The target, a cytosolic protein from an unclassified Bacillus (possibly a single domain of it), has this sequence: MCMLKKLFQRFEKHVETSENHIDQQLQTHYYKAPTKQIFDTLENIFANHPQYKITSSAKEHGEIAIECSDIQAFLVVSTISVKPLESAVDFNITTDRFSLMGNYFPLRSKIIELNKQIGDHHPFIGTGLNGQSK

The starting design is a 70-residue minibinder: MSSEEEELEEEEEEAVKEDLKQRAEYLKKQIEKLEAESSSSGSGAKKKKIKQLLRASRAFLRRLEARLRA

A model of the two together, with the target as the first chain:
Amino acid sequence: MCMLKKLFQRFEKHVETSENHIDQQLQTHYYKAPTKQIFDTLENIFANHPQYKITSSAKEHGEIAIECSDIQAFLVVSTISVKPLESAVDFNITTDRFSLMGNYFPLRSKIIELNKQIGDHHPFIGTGLNGQSK
Amino acid sequence: MSSEEEELEEEEEEAVKEDLKQRAEYLKKQIEKLEAESSSSGSGAKKKKIKQLLRASRAFLRRLEARLRA
């Protein structure tokens, strides 16, 4: 059954991150920064690129909802503090776009791109269940 | 580790846990509100957006509660 699941994976219209995700790039990413600073970085990224439109922003709760026009997707980002200077970032993205080649890899790529952009501003420290460096 | 450093770490840990608890309460209230909006909405684009936000909120709450239990 795993082969059939992989065969149809490319047509999934929803991707989310988790601590135990089998794909390391889709595991929760951890950064050495306060959540407010990571939130500000995300807002700046979304404001400075025209494919993004922020539809709601809850800075006190570390949550941003975005429409991604380039892949016709709805994205929600969650930032939480795990230590005073260490934060975890999670993504939830869904599309209604019809695509003959499928939507999974474009949705996955968006999450990878955003995590790279966060890492350009804040030190990346790890992914997943042991996201802090040992 | 000095006694002062230990007390500061305990205070910081407690503040993080309190923030996580407040975040969990926010998500629970948001989910309740969205569930009510979804039930009162008929069909169409508005209901679809509510369901997408519900899906994300539920996923984030699950992860947050797992962290609080750990």

The site is mostly β-strand, with loops at its edges. The binder's first helix lies near target H61 and the stretch from I80 to P84, while its second crosses target F74, V76 and N92. All structures and binding changes here come from a computational model's assessment of predicted interfaces, not from measurement.

## Trial 1: L27M

What does L27M do in the first helix? Predicted affinity is lower than for the starting design, which stays the running best. Leucine and methionine both only graze target E63, so the contacts don't explain the drop.

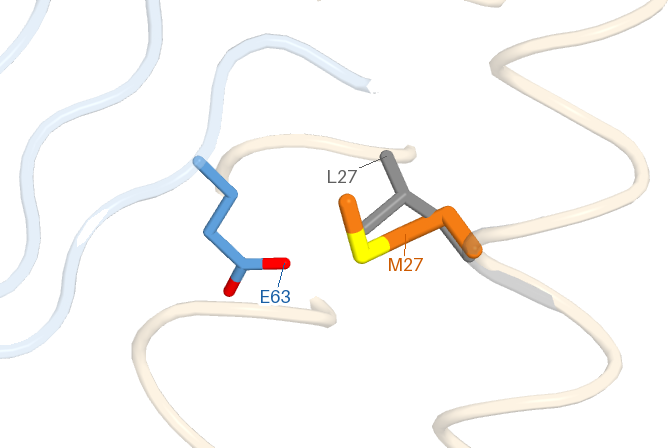
L27M beside target E63, with the old side chain in gray, the new one in orange and target residues in blue. Throughout, dashed lines are the polar contacts of just the one model drawn; some don't hold up in repeat predictions, and the text doesn't count them.

## Trial 2: K48Y + A56L

How does the second helix take K48Y + A56L? The pair is predicted to diminish binding sharply, and no reliable complex emerges. Binder K48 had formed a salt bridge with target D96, and binder A56 had nestled against target V76 and N92. Lost charge, added bulk or both could be responsible.

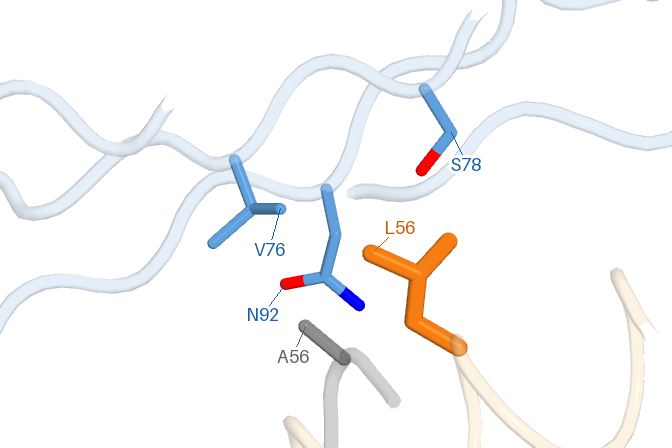
A56L with target V76, S78 and N92.

## Trial 3: Q52K

What about Q52K, also in the second helix? It is predicted to boost binding and becomes the running best. Glutamine rested against target F74. Lysine keeps that contact, reaches target T94 and takes over the salt bridge to target D96 from binder K48. Its long carbon chain and charged tip probably suit a spot where an aromatic ring neighbors an acid.

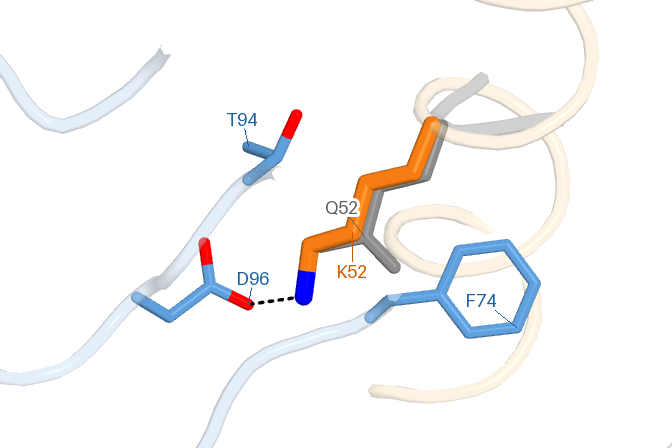
Q52K with target F74, T94 and D96.

## Trial 4: R23F + Q30E

Where does R23F + Q30E lead? To a much poorer predicted binder, with no dependable pose. Binder R23 had hydrogen-bonded to the backbone of target H61 and T79, which a phenylalanine side chain cannot do. Q30E also puts a negative charge near target E63, so either substitution may be at fault.

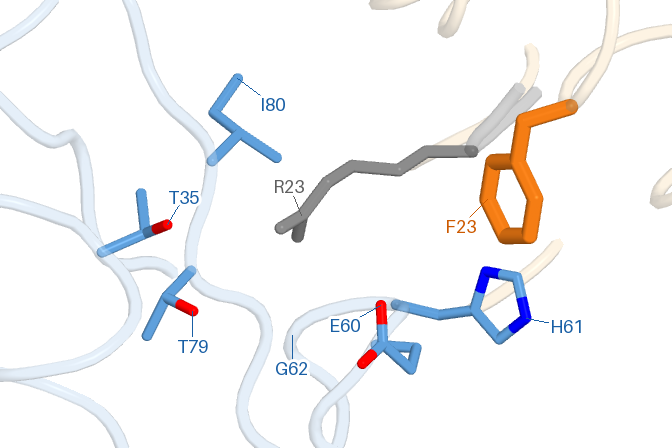
R23F, laid onto the earlier design's pose, with target H61, T79 and I80.

## Trial 5: R63K + R67H

What happens with R63K + R67H? Predicted affinity is about the same, and neither is kept. Binder K63 retains arginine's salt bridge to target D90 but loses its hydrogen bond to target S78. Binder H67 gives up polar links to target E19 and Y30 and sits against target I80 and V82. Neither arginine seems indispensable.

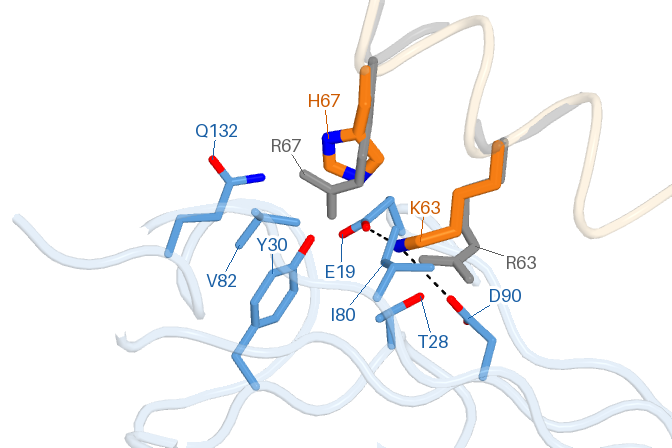
R63K + R67H with target E19, Y30, I80, V82 and D90.

## Trial 6: K52E + A56V

How does K52E + A56V compare? Predicted affinity is far lower. Binder E52 hydrogen-bonds to target T94 but loses target F74 and the salt bridge to D96, which returns to binder K48. Binder V56 still meets target V76 and N92, although binder L53 loses touch with V76. Charge repulsion is plausible, but crowding by valine could contribute.

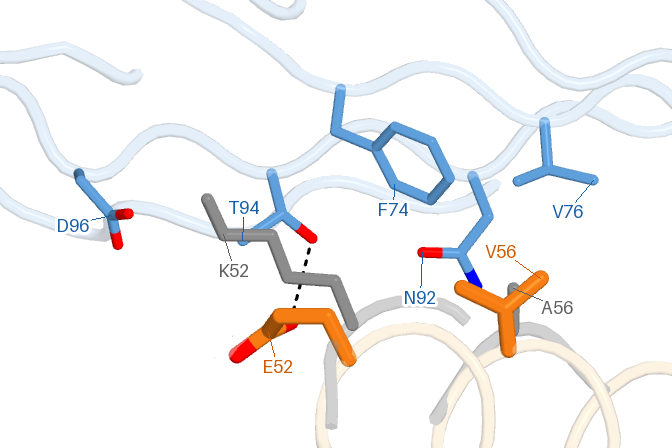
K52E + A56V with target F74, V76, N92, T94 and D96.

## Trial 7: R55E + R63Y

What comes of R55E + R63Y? Predicted binding falls steeply, and the binder cannot be placed with confidence. Binder R55 had leaned on target H14, and binder R63 had paired with target D90. Removing both positive charges and adding an acid may sit badly with this acidic part of the target.

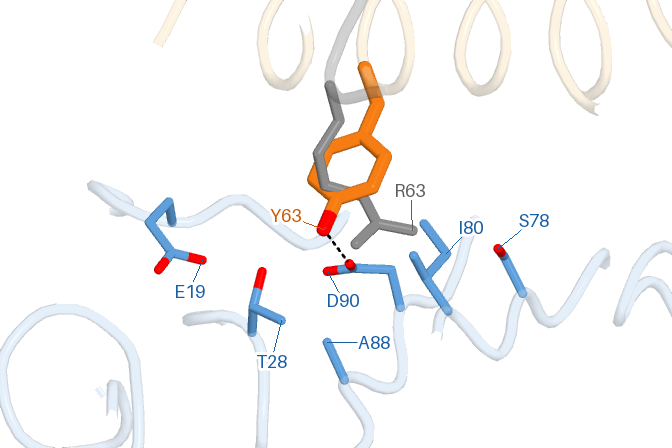
R63Y with target S78, I80 and D90.

## Trial 8: A56L + A59S

And A56L + A59S? This is a far poorer predicted binder, with no trustworthy pose. Binder A59 had only brushed target E16 and N92, whereas binder A56 lay directly against target V76 and N92. Leucine at 56 has now featured in two large losses, suggesting limited room, though it is not tested alone.

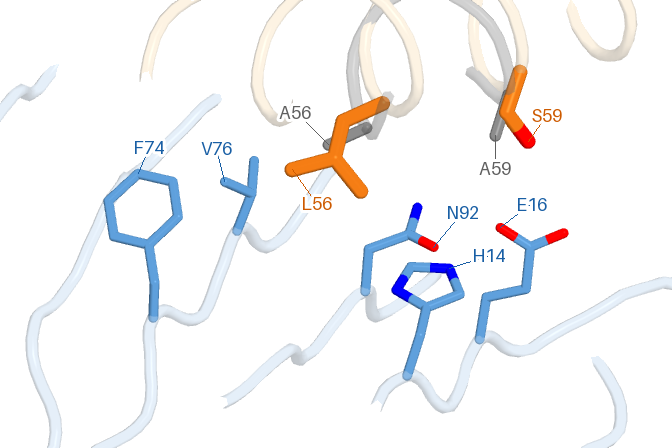
A56L + A59S with target E16, V76 and N92.

## Trial 9: D19E

Does D19E in the first helix matter? Predicted affinity hardly moves, and the running best stands. The longer acid, like the shorter one, just skims target S81.

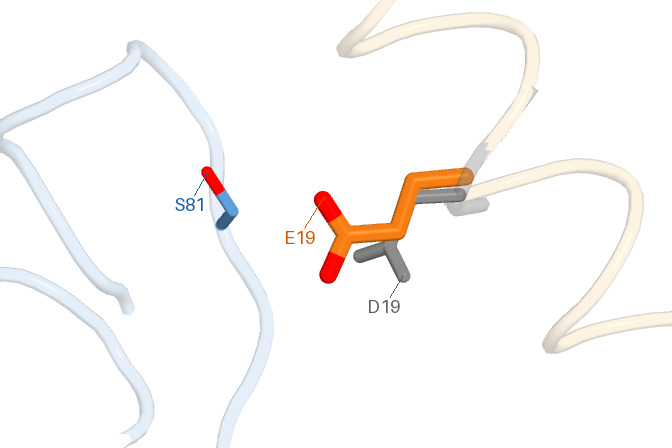
D19E beside target S81.

## Trial 10: Y26W

What does Y26W bring? Predicted binding is essentially unchanged, so it is not carried forward. Tyrosine lay against target H61. Tryptophan adds a hydrogen bond to that residue and spreads onto target A58 and E63, but the wider footprint yields no evident benefit.

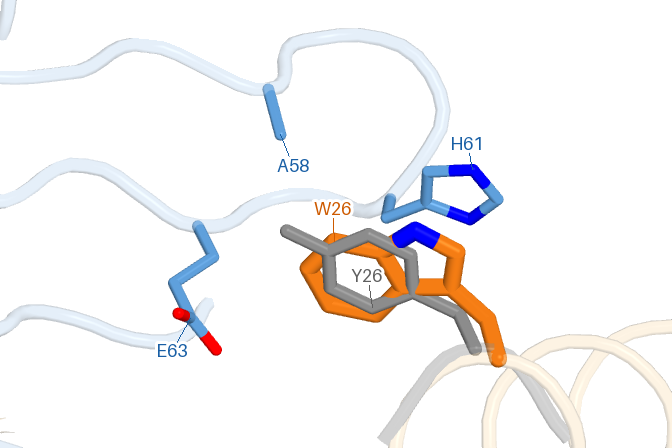
Y26W with target A58, H61 and E63.

## Trial 11: Y26L + F60D

How does Y26L + F60D fare? Predicted affinity is much lower, and no convincing complex forms. Binder Y26 had touched target H61, while binder F60 had covered target V76 to S78 and D90 to N92. Replacing that broad ring with a small acid near target D90 is the likelier cause, though the leucine cannot be cleared.

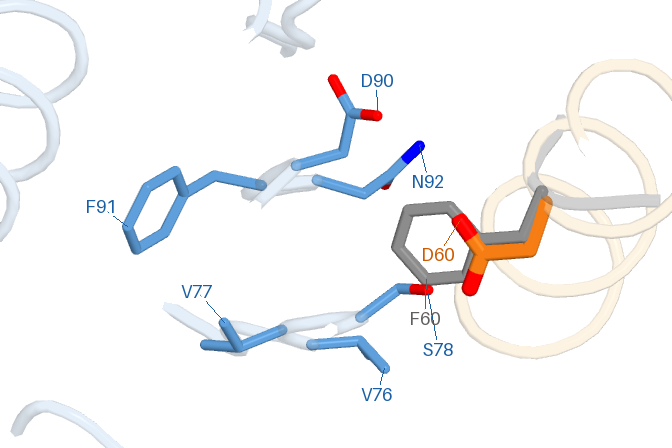
F60D, laid onto the earlier design's pose, with target V76, S78, D90 and N92.

## Trial 12: S57F

What is the effect of S57F? Predicted affinity stays level, and serine remains. Phenylalanine presses against target E63, which serine hardly reached. Meanwhile binder F60 loses target F91 and binder R67 stops resting on target Y30, perhaps offsetting any gain.

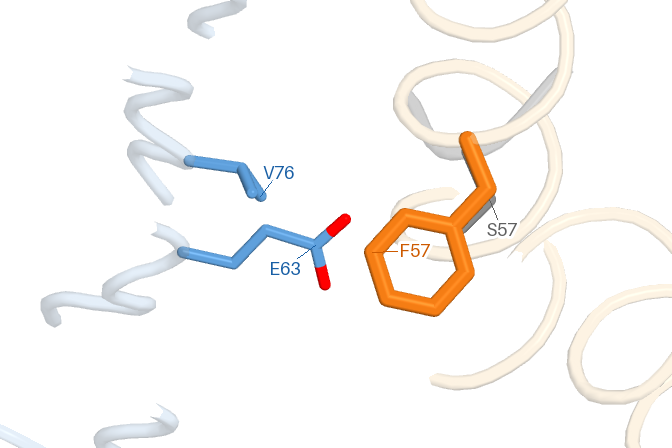
S57F with target E63 and V76.

## Trial 13: L20H + K49Q

What follows from L20H + K49Q, one in each helix? Predicted affinity is higher, and both join Q52K in the running best. Binder H20 keeps leucine's contact with target I80 and adds a hydrogen bond to the backbone of target S81. Binder Q49 stays against target F74 and trades lysine's salt bridge with target E67 for a hydrogen bond. The new backbone bond is an appealing explanation, but neither substitution is tested separately.

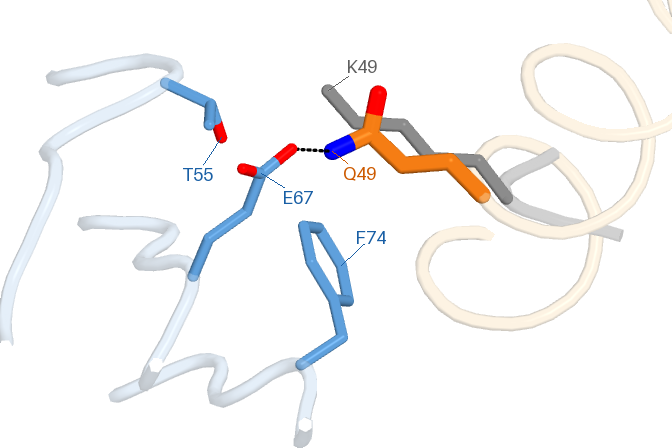
K49Q with target T55, E67 and F74.

## Trial 14: E12F + K52R

What does E12F + K52R do? It is predicted to diminish binding and is dropped. Binder F12 touches target K83 as well as P84, which glutamate already reached. Binder R52 keeps target F74 and the D96 salt bridge but loses T94. Arginine may fit less neatly than lysine, or the ring at 12 may be unwelcome.

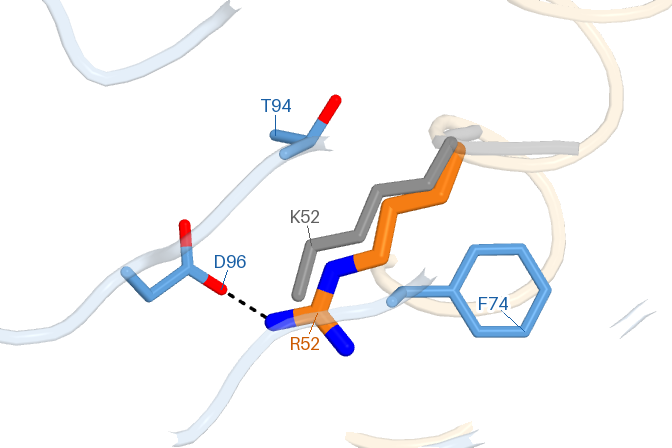
K52R with target F74, T94 and D96.

## Trial 15: R23Q + Y26W

How does R23Q + Y26W turn out? It is a comparable predicted binder and is not adopted. Binder Q23 preserves the hydrogen bonds to the backbone of target H61 and T79, though it no longer lies against H61 or I80. Binder W26 again extends to target A58 and E63, while binder F60 shifts off target V76, V77 and D90. Position 23 apparently can do without its charge.

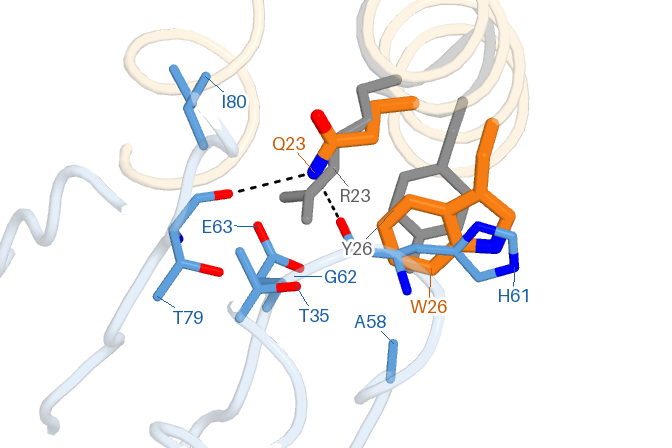
R23Q + Y26W with target A58, H61, E63, T79 and I80.

## Trial 16: R23T + Q49Y

What about R23T + Q49Y? Predicted affinity shows no clear change, so the running best holds. Binder T23 loses arginine's backbone bonds but still hydrogen-bonds to target H61. Binder Y49 remains against target F74 and switches its hydrogen bond from target E67 to T55. Both positions seem to accept different polar arrangements.

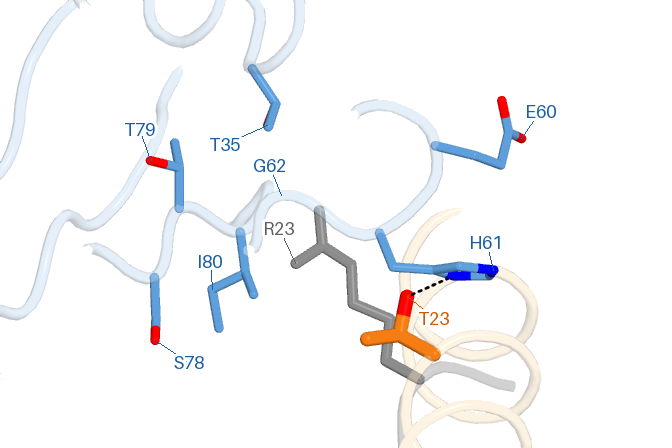
R23T with target H61, T79 and I80.

## Trial 17: L53I + A56G

What results from L53I + A56G? Predicted binding is greatly diminished. Binder I53 keeps target F74 but loses V76, and binder G56 also loses V76 and scarcely reaches N92. Leaving that valine less covered is a likely cost, and glycine may loosen the helix as well.

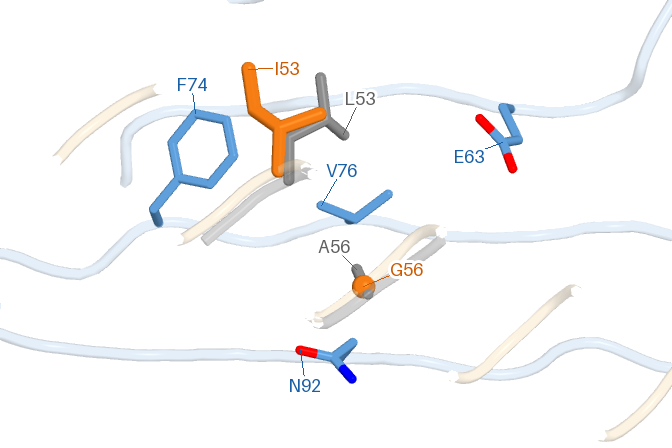
L53I + A56G with target F74, V76 and N92.

## What this target wants

The best design carries L20H + K49Q + Q52K and is a better predicted binder than the start: MSSEEEELEEEEEEAVKEDHKQRAEYLKKQIEKLEAESSSSGSGAKKKQIKKLLRASRAFLRRLEARLRA

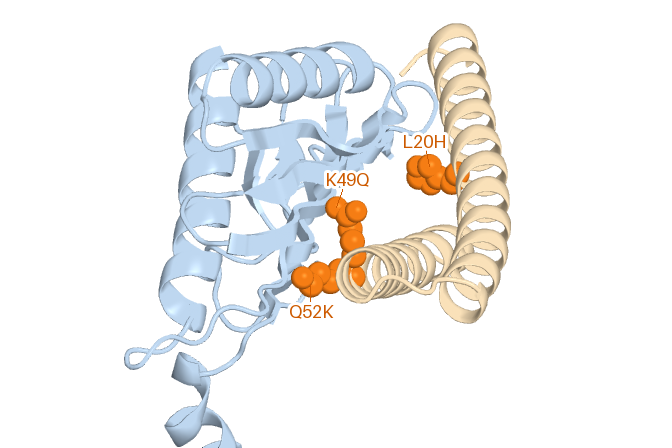
The final complex, with the target in pale blue, the binder in pale orange and side chains that differ from the start as orange spheres.

The predictions favor a close-fitting nonpolar core on the binder's second helix: leucine at 53 against target F74 and V76, alanine at 56 against target V76 and N92, and phenylalanine at 60 across the strands. Every variant that enlarges or shrinks binder A56 fares much worse, though always alongside another substitution.

Around that core, they favor lysine at binder position 52, spanning target F74, T94 and D96, which is the only gain traced to a single substitution. Histidine at 20 and glutamine at 49 are favored as a pair, hydrogen-bonding to the target's S81 backbone and E67. Binder position 23 appears to need a side chain that can hydrogen-bond near target H61, and position 63 suits a positive charge near target E16 and D90.

The predictions argue against methionine at binder position 27 and, less directly, against acids at 30, 52, 55 and 60, each part of a heavily losing pair. Larger rings at 26 or 57 add contact without raising predicted affinity.